# Tuning a minibinder against a bacterial MSMEG_4193 family putative phosphomutase

Target phosphomutase: MTHILLVRHAENEFVKTGKLAGWLPDVHLNDAGKAQAEALGKRLADTSIKHLYASPLERTMETAEAIRQHHPALEIRQNSAIGEVRYGDWEGQKIADLTRRKMWHVIQEYPSRASFPNGETMREAQMRIADEIERLALLHPRDLVVIVSHADLIKMVLAHYLGMHLDNFQRIVVSPASISSLMLGYGRPYVATMNDVAHIAQMEREHKKAEAAAQQTESTPTEPTPTNEAAR

Starting 75-residue binder: SEDFDSLMEFAKNFIKLHAHPAPGESLEELFERFMAQQRPMFADDPAQSALLSGDSPEARELRRRLREAMRRRFG

A model of the two together, with the target as the first chain:
Amino acid sequence: MTHILLVRHAENEFVKTGKLAGWLPDVHLNDAGKAQAEALGKRLADTSIKHLYASPLERTMETAEAIRQHHPALEIRQNSAIGEVRYGDWEGQKIADLTRRKMWHVIQEYPSRASFPNGETMREAQMRIADEIERLALLHPRDLVVIVSHADLIKMVLAHYLGMHLDNFQRIVVSPASISSLMLGYGRPYVATMNDVAHIAQMEREHKKAEAAAQQTESTPTEPTPTNEAAR
Amino acid sequence: SEDFDSLMEFAKNFIKLHAHPAPGESLEELFERFMAQQRPMFADDPAQSALLSGDSPEARELRRRLREAMRRRFG
């Protein structure tokens, strides 16, 4: 039985810009994302990870490094087949501008018919990561394998193994630094967890305690408000 | 054996990552639910299925160690 953890990269700096990052270079974790990746790494420190794969983009590699630092015998294996959807000409554009295009409605309702100019189709993206997961399961038949990838890819993988039509994949929620899990053997695939953020919830409780302690010396409360609609 | 060691590792990781006690569930009830969950996943692997479902010395040792791991996690 291969035990696969699908990890979405932590929050990146394109969140504030409202732009679609895609395969653009030099998109790094922001400060919130670094804290999320640290919490993720601490959670996985006491697991017997045998293999660590990451999309080659900086945000996924930085998230994987936060895991790897607790497993010094592991190396991060870059893998382009688990890489972000190639959004083509849409990369770097503001989401607010993209939502005004006629093609936006088709992509939201019928992603199986979606094509991005100078990019790939959603069907191609789903197929390439699903085939690679099957290949990795055969290569590592008894191991815990961590795969650090992107929100839409993880959603499409979960849809695939749940028998959900690709047109419905956006009904699945996958949060920054979340863990979703597959168990693949000879028979029925199992989805054990989806969008597990227990380590993020714990981190946020600890942050609230620190703010409360700081407020004992100050009269004005502050409330952190995460934003997450811009990057995938 | 390799079958014992790999199944032990899988099961310990599963306890750490995916096991959640229900409200009012005893450790023994949680353990029996966990074992019932593991057995069907390994039905197509005869050696590991025998470790999960049999009464060999190795199968008894597997259950003993997994009870201990669960007690450490939730005890």
């Amino acid at each position: 039985m291969t035990h696969i953890l699908l990890v979405r990269h932590a929050e990146n700096e394109f969140v504030k810009t409202g732009k679609l990052a895609g395969w653009l270079p030099d998109v790094h974790l922001n400060d919130a994302g670094k804290a999320q990746a640290e919490a993720l790494g601490k959670r996985l420190a006491d697991t017997s990870i045998k293999h660590l794969y990451a999309s080659p983009l900086e945000r996924t590699m930085e998230t994987a490094e936060a895991i790897r630092q607790h497993h010094p015998a592991l190396e991060i294996r870059q893998n382009s087949a688990i890489g972000e959807v190639r959004y083509g000409d849409w990369e770097g554009q503001k989401i607010a501008d993209l939502t005004r295009r006629k093609m936006w409605h088709v992509i939201q309702e019928y992603p199986s018919r979606a094509s991005f100019p100078n990019g790939e189709t959603m069907r191609e993206a789903q197929m390439r990561i699903a085939d690679e997961i099957e290949r990795l399961a055969l290569l590592h038949p008894r191991d815990l394998v961590v795969i650090v990838s992107h929100a839409d890819l993880i959603k499409m993988v979960l849809a695939h193994y749940l028998g959900m039509h690709l047109d419905n994949f956006q009904r699945i929620v996958v949060s920054p630094a979340s863990i979703s899990s597959l168990m693949l053997g000879y028979g029925r695939p199992y989805v054990a967890t989806m969008n597990d953020v227990a380590h993020i919830a714990q981190m946020e409780r600890e942050h609230k305690k620190a703010e409360a302690a700081a407020q004992q010396t100050e009269s004005t409360p502050t409330e952190p408000t995460p934003t997450n609609e811009a990057a995938r | 054996s390799e079958d014992f060691d790999s199944l032990m590792e899988f099961a310990k990781n599963f306890i750490k990552l995916h096991a959640h006690p229900a409200p009012g569930e005893s450790l023994e009830e949680l353990f029996e639910r966990f074992m019932a969950q593991q057995r069907p996943m390994f039905a197509d692997d005869p050696a590991q299925s025998a470790l999960l479902s049999g009464d060999s010395p190795e199968a008894r040792e597997l259950r003993r160690r997994l009870r201990e791991a669960m007690r450490r996690r939730f005890g």

The site combines target strand residues (H3, L5, L144, S181, M183, Y190, T193) with a rim that includes M1, D46 to K50 and R142. The binder meets it mainly with helix 1, supported by helix 2. All structures and binding calls here come from computation, not experiment. Each variant is built on the best design so far, the incumbent, and compared with it.

## 1. E9D, H18Y and M41Q

Binder E9 touches target S48 and forms a salt bridge with K50. Binder H18 hydrogen-bonds to target H3 and touches T193, while binder M41 rests on target M183 and Y190.

For this variant, predicted affinity falls sharply. The shorter D9 loses its contacts and Q41 keeps only M183, although Y18 adds a hydrogen bond to target S181. The lost salt bridge, extra bulk at 18 or a polar group on a hydrophobic patch could each be responsible.

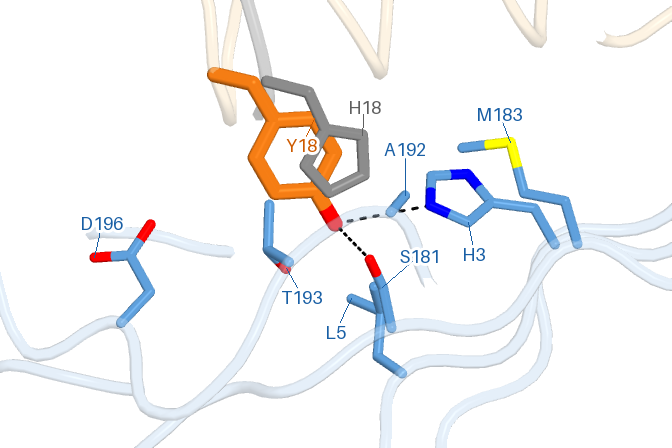
H18Y near target H3, S181 and T193, with the old side chain gray, the new one orange and target residues blue. The close-ups each come from a single predicted structure, whose polar contacts are dashed; the discussion ignores those that don't recur across predictions.

## 2. F10L

Binder F10, in helix 1, lies across target M1, H3 and M183.

In the model, F10L appears to compromise binding severely. Leucine still reaches H3 and M183 but loses M1. Being hydrophobic is apparently not enough here, and the broad ring probably covers the surface better.

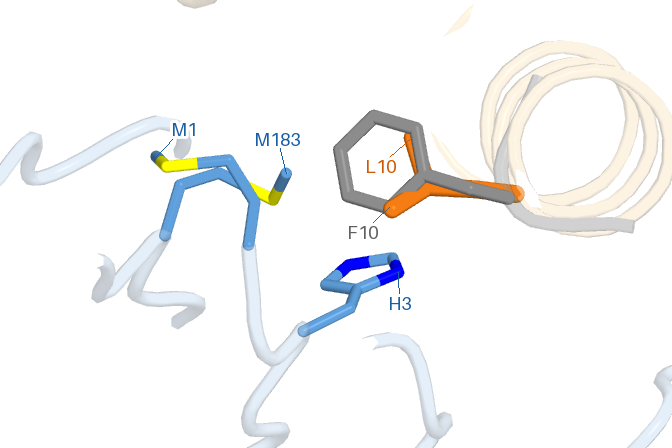
F10L with target M1, H3 and M183.

## 3. H20R

Binder H20 sits in the loop after helix 1 and has no lasting contact with the target.

Once H20R is made, the modelled interaction is essentially preserved, so the incumbent stays. Arginine forms a salt bridge with target D196 but also approaches the positive R43. Attraction and repulsion may roughly cancel.

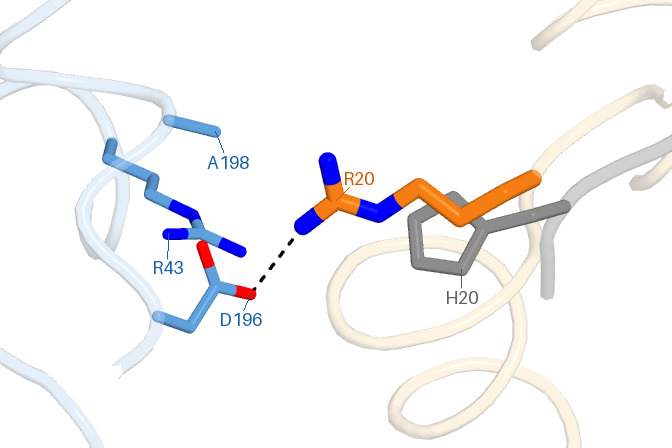
H20R with target R43 and D196.

## 4. M41F

Binder M41 is the helix 2 residue that covers target M183 and Y190.

Here is the computed call for M41F: binding is flat, and the substitution is not kept. Phenylalanine meets the same partners, suggesting that either large hydrophobic side chain will serve.

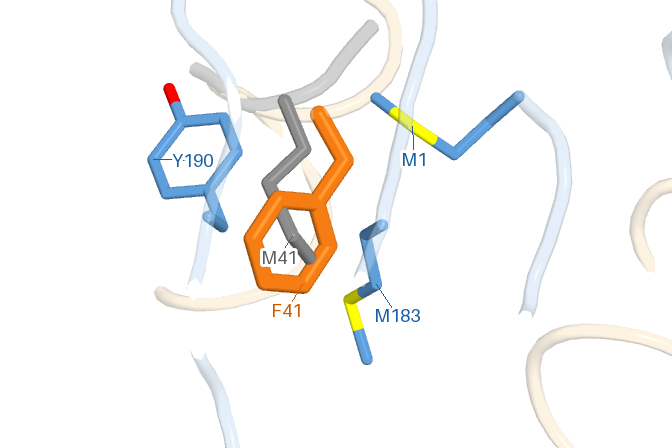
M41F with target M1, M183 and Y190.

## 5. H18D, M41F and Q48A

Binder H18 contacts target H3 and T193, binder M41 covers target M183 and Y190, and binder Q48, in helix 3, only grazes target R142.

For predicted binding, this combination is beneficial, and it becomes the incumbent. D18 hydrogen-bonds to target H3, S181 and T193 and touches A192. F41 now also reaches target M1, while A48 stays peripheral. Elsewhere, binder L17 gains target H3 and L144, and binder F10 gains R142.

A compact carboxylate is a good acceptor for clustered hydroxyl and imidazole groups. With M41F neutral alone, H18D is a plausible driver, but no variant isolates it.

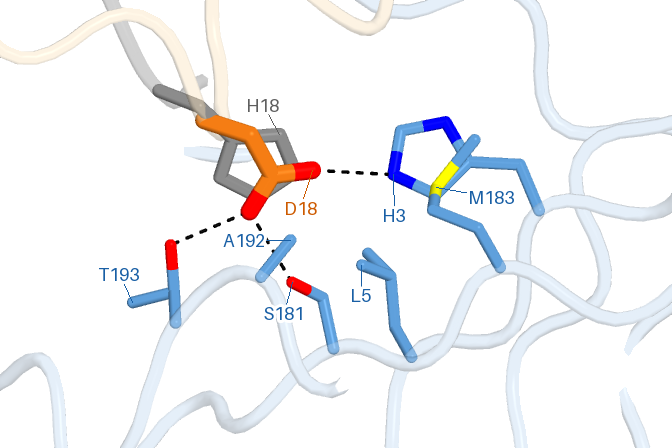
H18D with target H3, S181, A192 and T193.

## 6. M8L

Binder M8 is in helix 1 but does not engage the target.

Predicted affinity for the M8L variant stays level, so M8 remains. Leucine makes no sustained contact either, as fits a conservative change outside the interface.

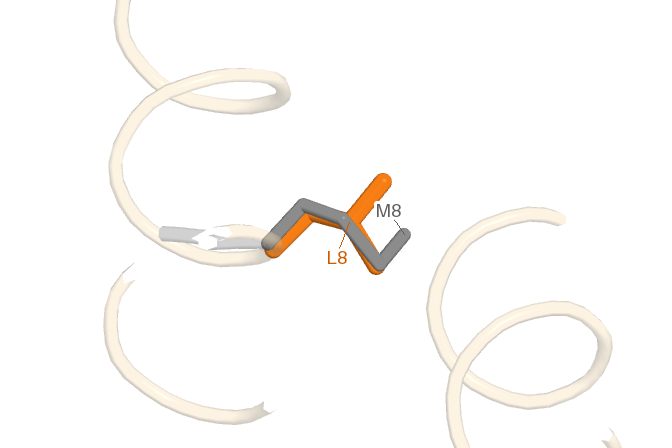
M8L, with no target residue close enough to be drawn.

## 7. L17M, F41L and A48Q

Binder L17 nestles among target H3, L5, T47 and L144. Binder F41 covers target M1, M183 and Y190, and binder A48 is at the fringe near target R142.

By the calculation, these substitutions appear to weaken binding, and they are dropped. M17 trades target H3 and L144 for L44 and I179, while L41 and Q48 keep the same neighbours. The salt bridge from binder K16 to target D46 also disappears. Unbranched methionine may fit its pocket less well, or leucine may cover less at 41; the effects cannot be separated.

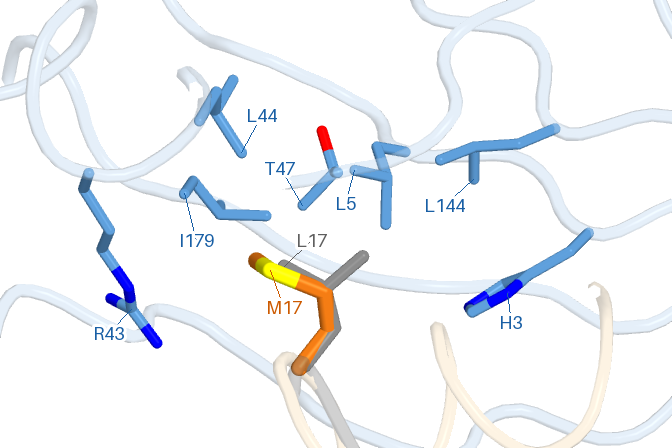
L17M with target H3, L5, L44, T47, L144 and I179.

## 8. L17K

Binder L17 occupies the largely hydrophobic pocket formed by target H3, L5, T47 and L144.

With L17K in place, the predicted interaction is badly undermined. The model cannot place the binder reliably, so new contacts are unknown. The likely problem is the cost of burying a charge beside L5 and L144.

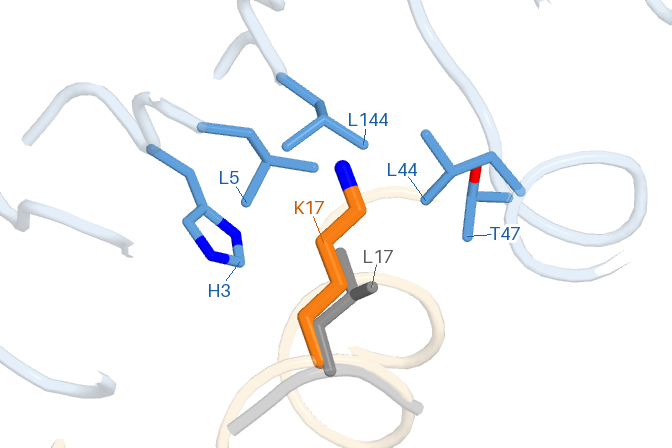
L17K laid onto the earlier design's pose, with target H3, L5, T47 and L144.

## 9. L7V, L17I and F42M

Binder L7, in helix 1, brushes target R142, and binder L17 fills its pocket by target L5 and L144. Binder F42, in helix 2, touches target M1.

The computed call for this set is that binding is flat, leaving the incumbent in place. I17 keeps all of leucine's partners, V7 settles against target R142, and M42 only skims M1 and R142. Position 17 seems to accept another branched hydrophobic residue, though small gains and losses could be offsetting each other.

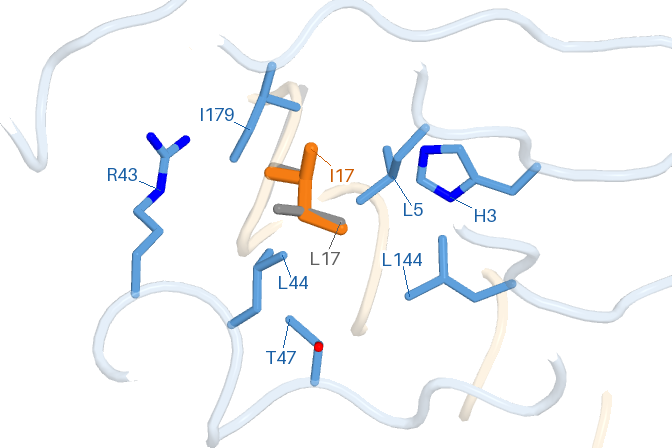
L17I with target H3, L5, T47 and L144.

## 10. K16A

Binder K16, in helix 1, lies against target D46, forming a salt bridge with it and a hydrogen bond to its backbone.

For modelled binding, K16A is inconsequential, and it is not carried forward. Alanine gives up those interactions and only grazes target R43 and T47. Polar contacts on a rim compete with water, which may explain why they add so little.

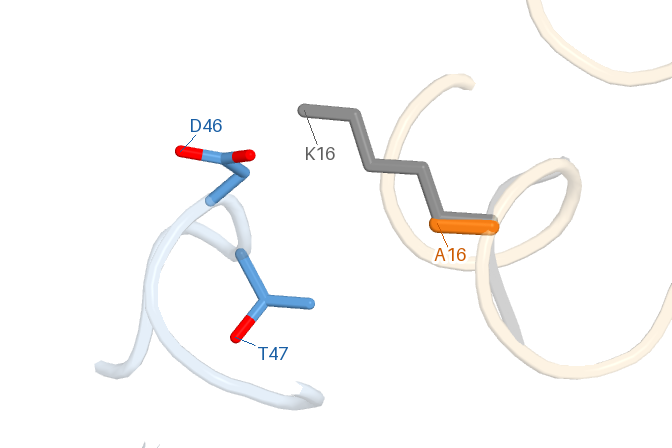
K16A with target D46 and T47.

## 11. F14N, H20Q and P40F

Binder F14, in helix 1, rests on target M183. In the incumbent, binder H20 hydrogen-bonds to target T193, and binder P40, in helix 2, just reaches target Y190.

Predicted affinity for this variant falls steeply, and no dependable bound arrangement emerges. F14N is a natural suspect because it replaces a ring on hydrophobic surface with a small polar amide. The other substitutions could contribute too.

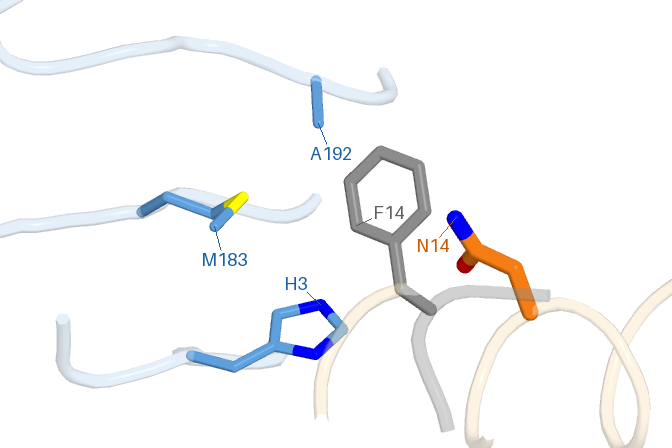
F14N with target H3, M183 and A192.

## 12. N13V

Binder N13, in helix 1, hydrogen-bonds to the backbone of target S48 and touches S48 and L144.

In the prediction, N13V appears to damage binding greatly, leaving the binder's placement uncertain. Valine's side chain cannot make that hydrogen bond, and its branching near the backbone suits helices poorly. Either could matter.

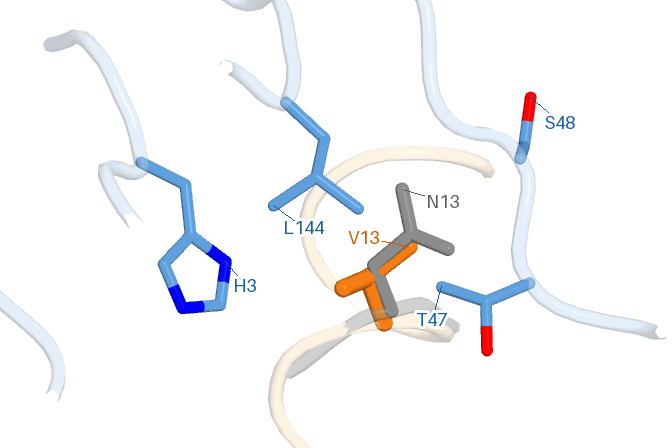
N13V with target T47, S48 and L144.

## 13. F41A

Binder F41 spans target M1, M183 and Y190.

Once F41A is made, the modelled interaction is heavily undermined. Alanine hardly reaches any of those residues. Since methionine and phenylalanine are comparable here, the need is probably for hydrophobic bulk rather than a ring as such.

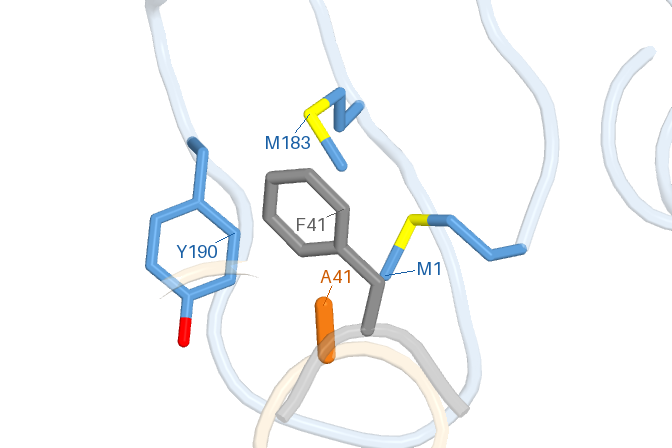
F41A with target M1, M183 and Y190.

## 14. P40R

Binder P40 makes only glancing contact with target Y190.

The computed call for P40R is that binding is up, and this variant takes over as incumbent. Arginine also only brushes Y190, so the contacts do not explain the gain. Removing a proline may steady helix 2 beside binder F41, but that is conjecture.

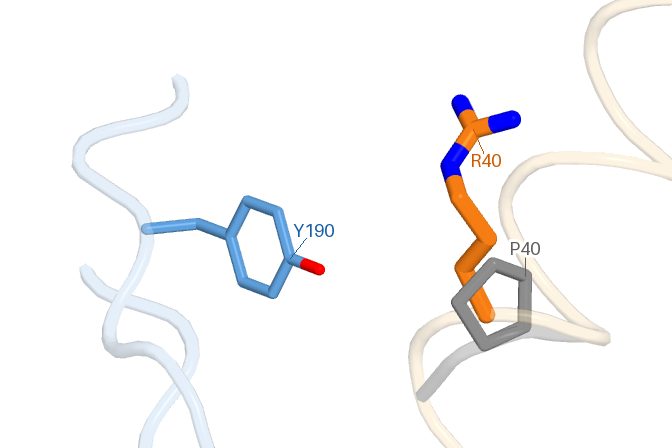
P40R with target Y190.

## 15. M8L, H20R and Q38M

Binder M8 and Q38, the latter in helix 2, have no persistent target contact. Binder H20 hydrogen-bonds to target T193.

For predicted binding, this set is beneficial, and it becomes the incumbent. R20 exchanges the hydrogen bond for a salt bridge with target D196, again near R43, while L8 and M38 stay off the target. M8L and H20R were each neutral alone in earlier designs, so the gain could come from Q38M, the combination or the changed background. The contacts do not settle it.

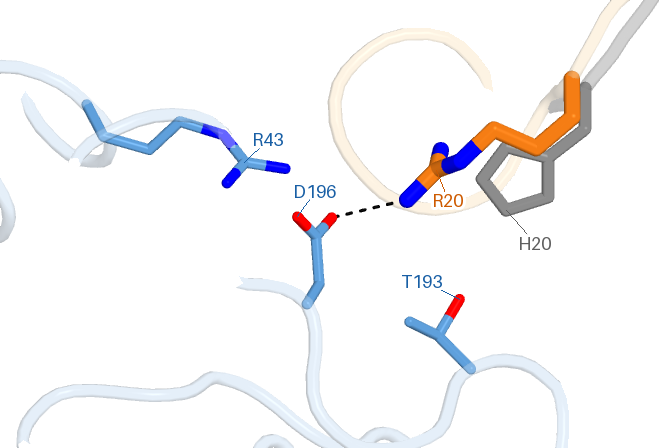
H20R with target R43, T193 and D196.

## What this target wants from a binder

The best design overall is variant 15: SEDFDSLLEFAKNFIKLDARPAPGESLEELFERFMAQMRRFFADDPAASALLSGDSPEARELRRRLREAMRRRFG

It carries M8L, H18D, H20R, Q38M, P40R, M41F and Q48A. Its interface is modelled with confidence, and its predicted binding is far better than that of the start.

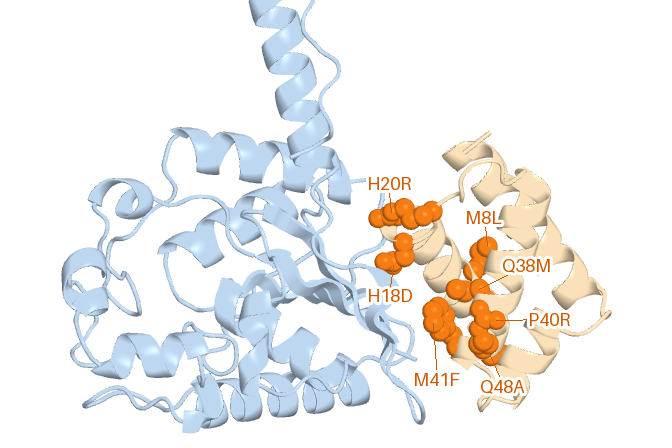
The final complex, with the target pale blue, the binder pale orange and side chains that differ from the start as orange spheres.

The predictions favor a hydrophobic centre. That means phenylalanine at binder position 10 over target M1, H3 and M183, leucine or perhaps isoleucine at 17 beside target L5 and L144, and phenylalanine or methionine at 41 over target M183 and Y190. Binder F14 probably belongs in this group too.

Around that centre, they favor binder N13 for the backbone of target S48 and, less certainly, binder D18 for target H3, S181 and T193. Arginine is preferred to proline at binder position 40. Rim salt bridges are less dependable: binder K16 is dispensable, and R20 alone brings no predicted gain.

The changes the predictions most clearly disfavor are shrinking binder F10 to leucine or F41 to alanine, putting lysine in the pocket at 17, and replacing the amide of N13 with valine.